A helical minibinder for a ParB-like nuclease domain

The target was a ParB-like nuclease domain-containing protein from Thermoactinomyces sp. DSM 45892, possibly represented here by a single domain. Its site combined a largely nonpolar patch of strand and helix residues with charged side chains and exposed backbone nearby.

Target sequence: MSTKSVVMIELDRIQIPYELAESKPREEKLERIRQHIQKSGELDEYIVVHQESLTLVDGYIRYLVARELGFTFVPVRWGNLREFGLYR

The starting design was a minibinder of 92 residues: NEERRRRKRRRREYKERIMRIIREIVELIRRNRDSGDEEVLEEIQEKFKEARKLVIKFNDESDDDNDQHVMLKFLVVKELVKEFIERQLRRQ

The two are predicted to dock like this:
Amino acid sequence: MSTKSVVMIELDRIQIPYELAESKPREEKLERIRQHIQKSGELDEYIVVHQESLTLVDGYIRYLVARELGFTFVPVRWGNLREFGLYR
Amino acid sequence: NEERRRRKRRRREYKERIMRIIREIVELIRRNRDSGDEEVLEEIQEKFKEARKLVIKFNDESDDDNDQHVMLKFLVVKELVKEFIERQLRRQ
């Protein structure tokens, strides 16, 4: 995996799709991720964002915790649908 | 733990159902590209509403990994459905 596929993006630029905003993250998982990030001072995983729309597709709990803790930038990888094949 | 394994099983089942409905929607759009059939339009809309409901349930079962494959495919299908509806309205 290339390091060039990870970029730092302003948290405020990331758009949250309705289907994630309507989901209910488990509080136990939020707390575990919060404590982990608080101890290390950084996210332990990148967030996956659709490059064209800047829409979050993976890492919603990490997004929520990053926002809560006042992060300005977060590590992002671009999601690319061609890798998954819509018509197969 | 056992609870985590049950959630993963449910998530996989939701994913399989979502992917099946997405394929059905894409096929309906492809077969009816030049048709003005209102019943097909209603069928696409009902299938899309069901897929969206399942995506929300799938995301509810997540421990932080909202499978990017599901979200990417759903977002594309959402756009395809919007474009299909727009084309049908322009035909009038």

The binder's second helix lay along the target from Tyr18 to Lys24, and the following loop reached target Arg26, Asp58 and Arg62. Its third helix covered target Leu20, Val48, Val57 and Phe84. All structures here were modeled, so every effect on binding is a prediction rather than a measurement.

The first trial, Arg6Glu + Arg33Trp + Val76Lys, was predicted to bind better than the starting design. Binder positions 6 and 33 had no lasting contact with the target before or after. In the third helix, Val76 had rested against target Leu81 and Leu86; lysine kept only Leu86, while binder Leu72 picked up Leu81. These contacts did not explain the gain or single out one change, and all three were carried into the running best.

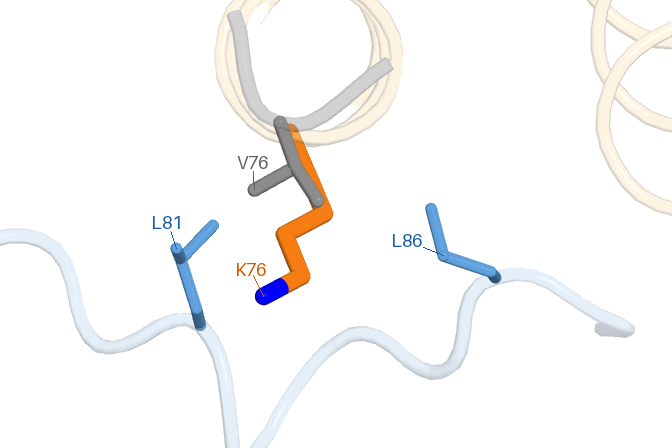
Val76Lys near target Leu81 and Leu86, with the old side chain gray, the new one orange and target residues blue. Throughout, dashed lines are the polar contacts of just the one model drawn; a bond that most other predictions lack is treated as absent in the text.

Val26Ala, in the first helix, was predicted to be neutral. The valine had only grazed target Leu86, so shortening it probably sacrificed little. Binder Arg52 gained a salt bridge to target Glu19, but the change was not kept.

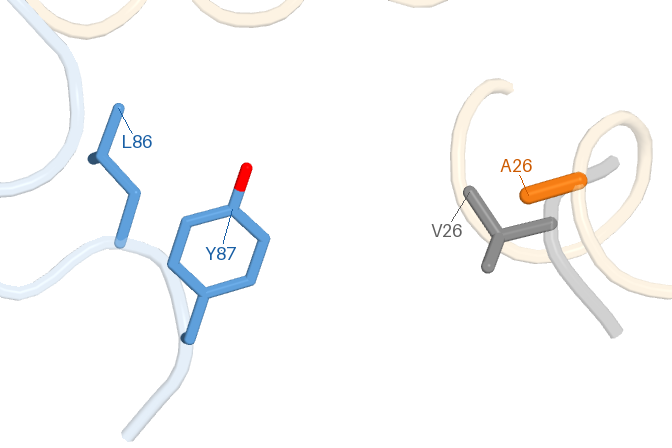
Val26Ala with target Leu86 and Tyr87.

The loop change Asp64Gly scored level with the running best and was set aside. The aspartate's salt bridge to target Lys29 gave way to hydrogen bonds between the glycine backbone and that of target Tyr60 and Ile61. Binder Asp65 took over the pairing with Lys29, suggesting that this version of the loop could compensate for the missing carboxylate.

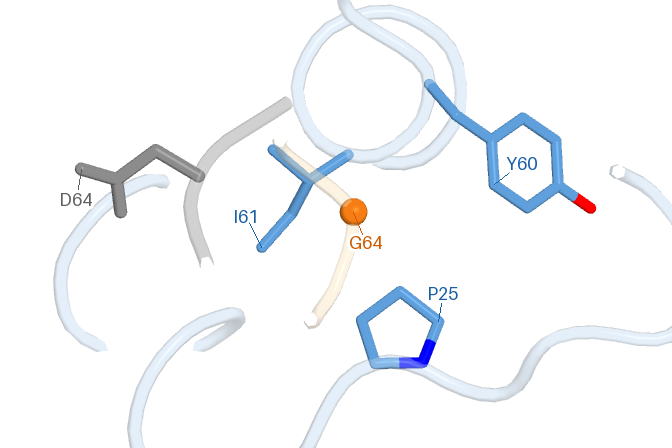
Asp64Gly near target Pro25, Tyr60 and Ile61, with the old binder laid onto the new pose.

With His69Trp, in the third helix, computed binding stayed about the same. Histidine had leaned on target Phe84, whereas the larger tryptophan found no steady partner, so its extra aromatic surface apparently went unused. The binder retained His69.

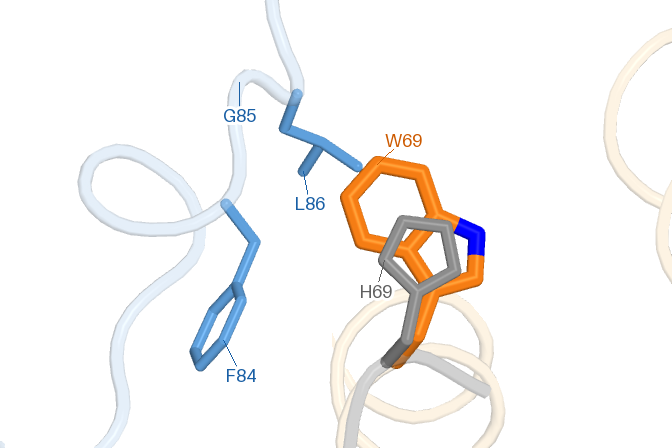
His69Trp with target Phe84, Gly85 and Leu86.

Arg52His + Asp65Asn + Asp67Asn was predicted to bind worse and was dropped. In the second helix, Arg52 had lain against target Tyr18 and Glu19. Histidine hydrogen-bonded to Glu19 but lost Tyr18, as did binder Ile56. In the loop, Asn65 removed a like-charge approach to target Asp58, and Asn67 made a backbone hydrogen bond to that residue. Uncovering Tyr18 may have outweighed these gains, although the changes were not tested separately.

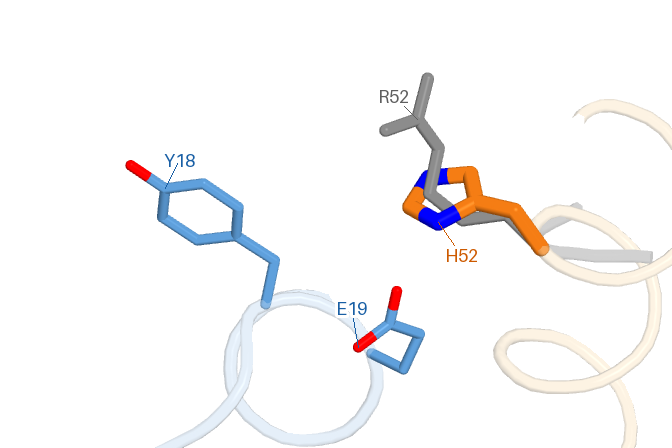
Arg52His beside target Tyr18 and Glu19.

The next trial, Arg7His + Val55Ile + Gln68Glu, was predicted to be neutral. Replacing binder Arg7 ended its close approach to the similarly charged target Arg26, and Ile55 touched target Glu19 as valine had. Glu68 stayed against target Val48 and Phe84 while adding a salt bridge to target Arg77. The cost of holding a charge beside nonpolar groups may have offset that bridge. None of the changes was kept.

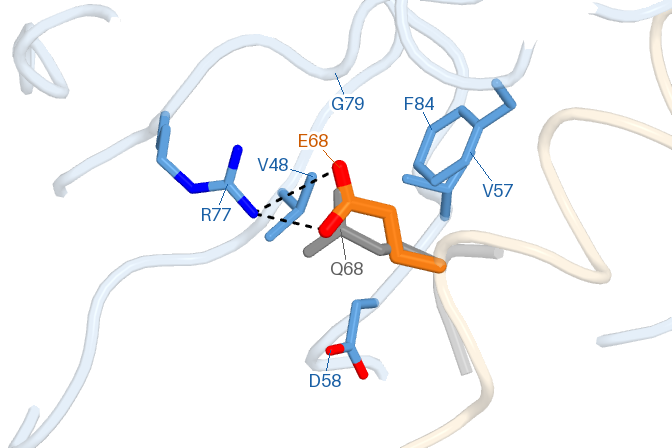
Gln68Glu among target Val48, Val57, Arg77 and Phe84.

Asp60Trp + Ser62Gln + Asp65His scored about even with the running best, which stayed in place. Trp60 lay against target Ser23 and Arg26 but lacked the aspartate's hydrogen bond to the target Lys24 backbone. Gln62 made a backbone hydrogen bond to target Lys29, and His65 hydrogen-bonded to target Glu45. Binder Asp63, however, lost its salt bridge to Arg26, so gains and losses may have canceled.

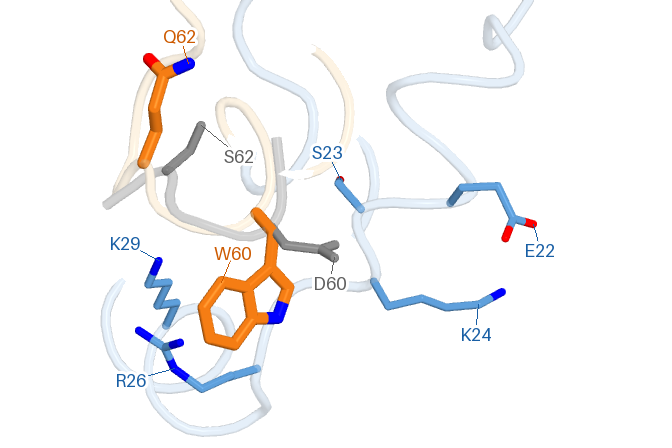
Asp60Trp and Ser62Gln near target Ser23, Lys24, Arg26 and Lys29.

With Ile22Val + Gln68Phe, computed binding went up. Binder position 22 remained out of contact with the target. At position 68, glutamine had met target Val48 and Phe84, while phenylalanine settled against Val48, Val57 and Gly79, a nonpolar surface suited to an aromatic ring. Binder Asp64 also gained contact with target Gly59 and a hydrogen bond to the Tyr60 backbone, despite nearing the acidic Asp58. Phe68 was the likelier contributor, though it was not isolated, and both changes entered the running best.

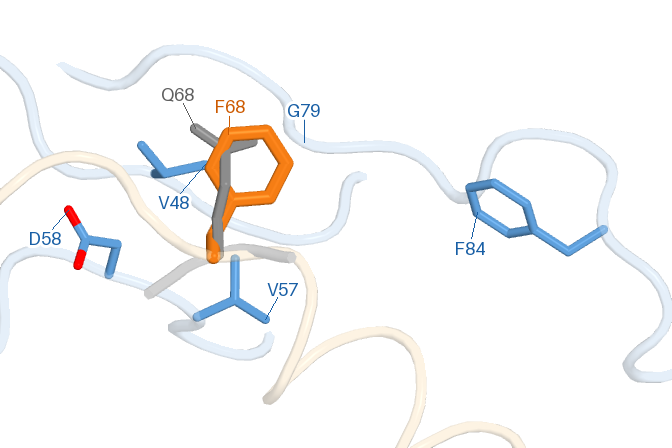
Gln68Phe among target Val48, Val57, Gly79 and Phe84.

Asp65His, now tried alone, was computed to be favorable and was carried forward. The aspartate had held a negative charge close to target Asp58. Histidine instead fitted against target Glu45 and Tyr46, hydrogen-bonded to the Tyr46 backbone and used its own backbone to bond with Asp58. Trading repulsion for packing and hydrogen bonds plausibly accounted for the gain. In the earlier combination, that benefit may have been masked by the companion changes, or it may have required binder Phe68.

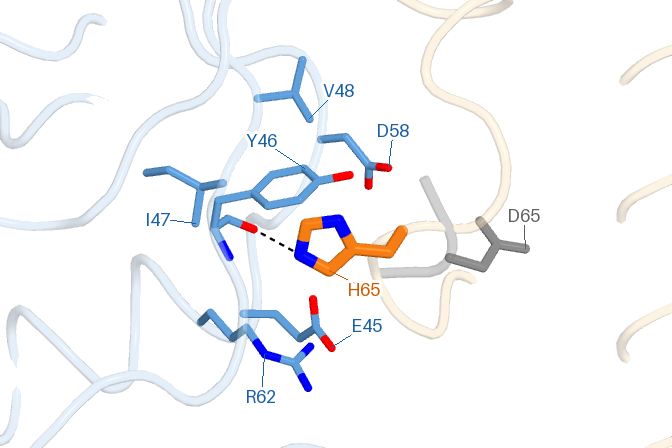
Asp65His beside target Glu45, Tyr46 and Asp58.

Arg52Gln + Asp64Gly scored below the new running best and was discarded. Gln52 preserved the packing against target Tyr18 and Glu19, with a hydrogen bond replacing the salt bridge. Gly64 gave up more: the aspartate had bonded to the backbone of target Tyr60, Ile61 and Arg62 and paired with the charge of Arg62, which glycine only brushed. Binder His65 also lost some contacts. Glycine had been tolerated earlier, but the loop, now lacking Asp65, may have come to depend on Asp64.

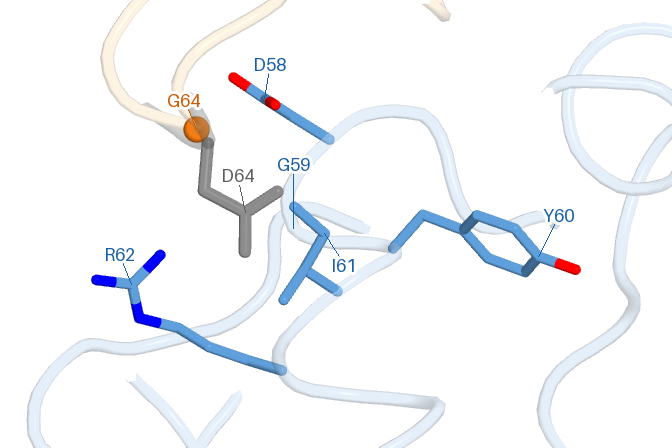
Asp64Gly with the target stretch from Asp58 to Arg62.

Asn59His, in the second helix, left computed binding essentially unchanged and was not adopted. Histidine maintained the contact with target Leu20 but lost the asparagine's hydrogen bond to the target Glu19 backbone. That bond seemed dispensable in this setting.

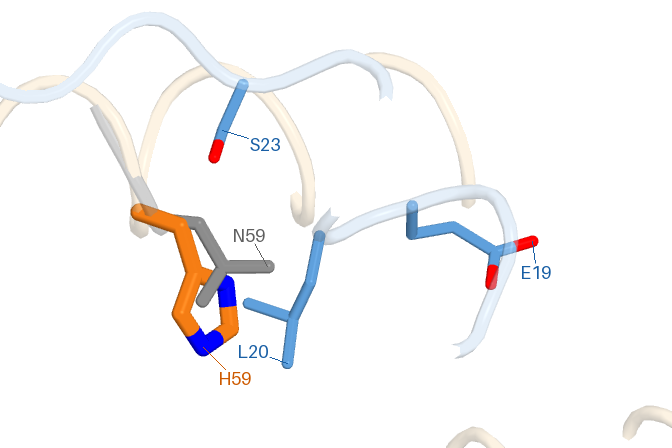
Asn59His near target Glu19, Leu20 and Ser23.

Ser62Asp + Phe74Val was predicted to be strongly deleterious. Where serine had made only glancing contacts, Asp62 formed a salt bridge to target Lys29, but binder Asp63 lost its bridge to target Arg26 and binder Asp64 left target Gly59. In the third helix, valine scarcely reached target Glu19, against which the Phe74 ring had rested. Either the rearranged loop or the lost bulk could have been responsible, and neither change was kept.

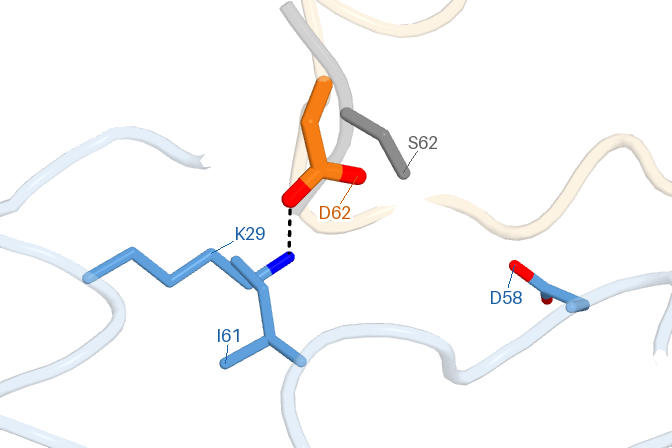
Ser62Asp with target Lys29, Asp58 and Ile61.

Arg52Gln + Arg87Glu scored on a par with the running best and was not retained. Binder position 87 had no steady target contact in either form. Gln52 again exchanged the salt bridge to target Glu19 for a hydrogen bond while staying against Tyr18. This tolerance pointed to Asp64Gly as the probable source of the loss with Arg52Gln + Asp64Gly.

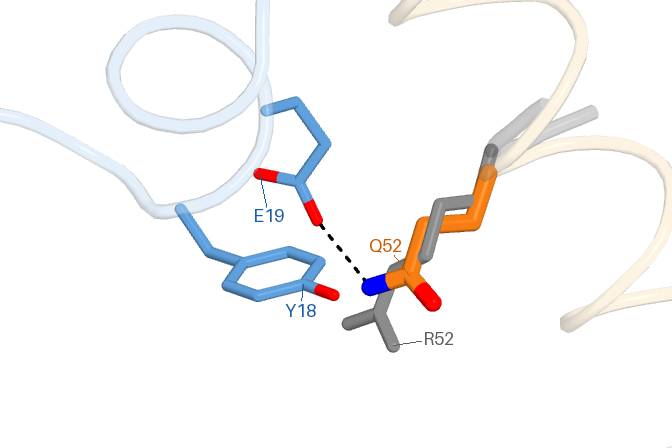
Arg52Gln beside target Tyr18 and Glu19.

Val26Ala was then tried on the current running best and was again predicted to be neutral. Neither side chain engaged the target, consistent with a position outside the interface, and valine stayed.

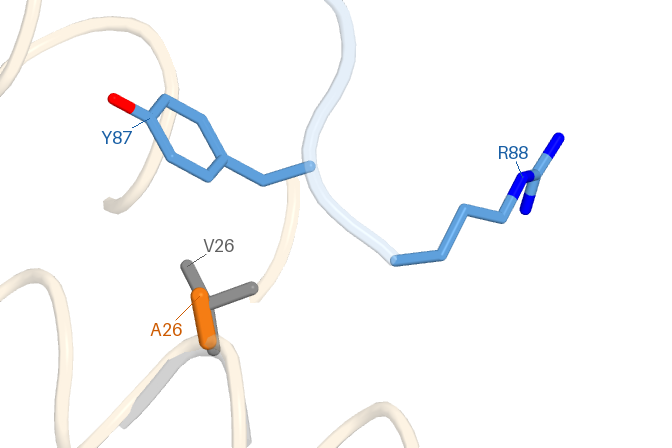
Val26Ala with target Tyr87 and Arg88.

For Asn66Leu + Met71Phe, computed binding went down sharply, and the pair was rejected. Leu66, like the asparagine, only skimmed target Asp58. Phe71 kept the methionine's contacts with target Pro17, Leu20 and Val57 and added Glu19. Binder Asp64 lost its contact with target Gly59 and its bond to the Tyr60 backbone, hinting at a disturbed loop without showing which change caused it.

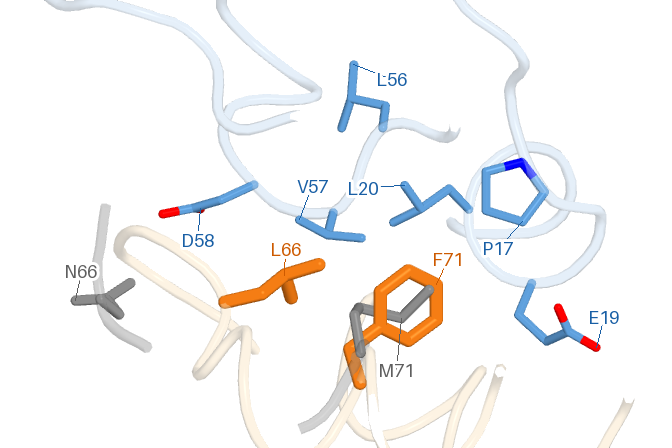
Asn66Leu and Met71Phe near target Pro17, Glu19, Leu20, Val57 and Asp58.

Asn66Leu by itself was also predicted to bind far worse. It was therefore sufficient for a large loss, leaving the effect of Met71Phe unresolved. The contacts offered no explanation, since both residues made only faint contact with target Asp58. Asparagine can support turns through local hydrogen bonds and backbone angles that leucine adopts less readily, so it may have shaped the binder's loop. Asn66 remained.

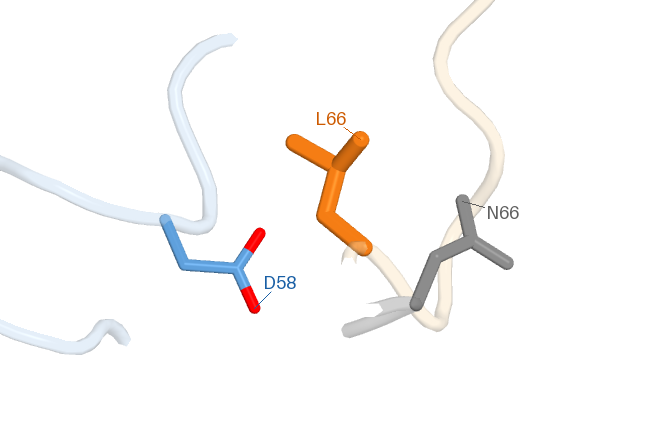
Asn66Leu beside target Asp58.

Lys76Gln + Glu83Ala, both in the third helix, made no clear difference to computed binding. Glutamine rested on target Leu81 as lysine did in the running best, suggesting that the positive charge was unnecessary there. Binder position 83 stayed clear of the target, and the pair was not carried forward.

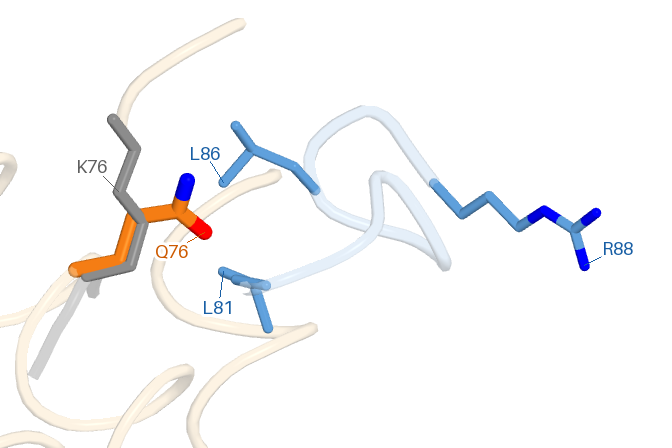
Lys76Gln near target Leu81, Leu86 and Arg88.

Asn59His + Asp64Gly + Arg87Glu was computed to be highly unfavorable and was discarded. His59 lost the bond to the target Glu19 backbone, and Gly64 lost the backbone bonds and salt bridge around target Arg62. Binder Glu87 had no target partner. Since Asn59His and Arg87Glu had each appeared in neutral trials, glycine was the leading suspect. The drop exceeded that with Arg52Gln + Asp64Gly, perhaps because neighboring attachments to the target backbone were removed together.

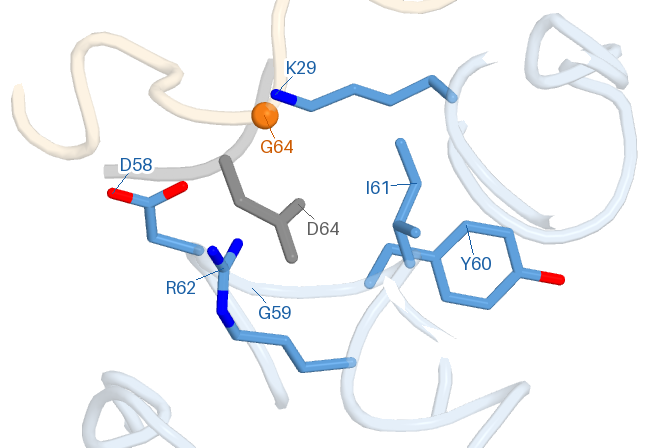
Asp64Gly with target Lys29 and the stretch from Asp58 to Arg62.

Asn59His + Phe84Leu scored about the same as the running best, which was left unaltered. His59 once more stayed against target Leu20 without the backbone hydrogen bond. The binder's own position 84, in the third helix, made no steady target contact as either phenylalanine or leucine.

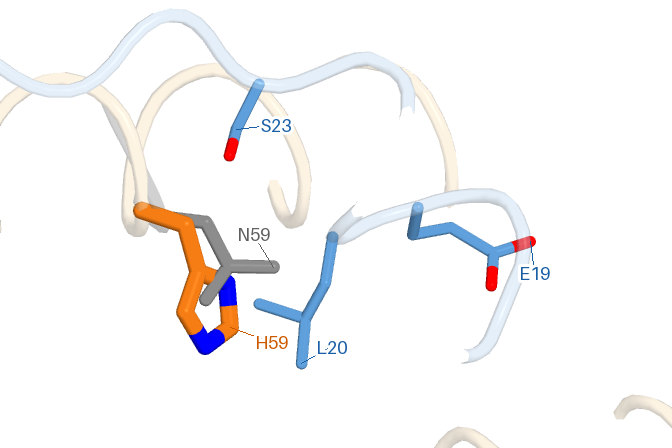
Asn59His beside target Glu19, Leu20 and Ser23.

The best design overall carried Arg6Glu + Ile22Val + Arg33Trp + Asp65His + Gln68Phe + Val76Lys. It was predicted to bind far better than the starting design, and its interface was modeled with confidence.

Final sequence: NEERRERKRRRREYKERIMRIVREIVELIRRNWDSGDEEVLEEIQEKFKEARKLVIKFNDESDDHNDFHVMLKFLKVKELVKEFIERQLRRQ

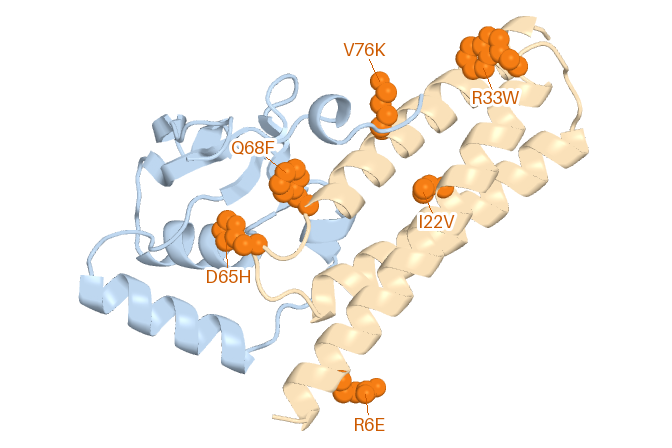
The final complex, with the target pale blue, the binder pale orange and side chains that differ from the start as orange spheres.

Against this target, the predictions favored a nonpolar face on the third helix next to a polar loop. Binder Phe68, Met71 and Leu72 covered the patch around target Val57, with an aromatic ring apparently preferred at position 68. In the loop, histidine at 65 suited the acidic surroundings of target Glu45 and Asp58 better than aspartate, and it was the only beneficial change isolated. Binder Asp63 paired with target Arg26, Asp64 engaged target Arg62 and the adjacent backbone, and Asn66 seemed to support the loop itself. At binder position 52, either arginine or glutamine could span target Tyr18 and Glu19.

The predictions argued most directly against leucine at binder position 66. They also disfavored combinations containing Gly64 once His65 and Phe68 were present, the pairing of Asp62 with Val74, and the set of His52, Asn65 and Asn67. Adding a salt bridge did not reliably raise computed binding, and the favored designs instead preserved the loop's hydrogen bonds to the target backbone while covering the nonpolar patch beside it.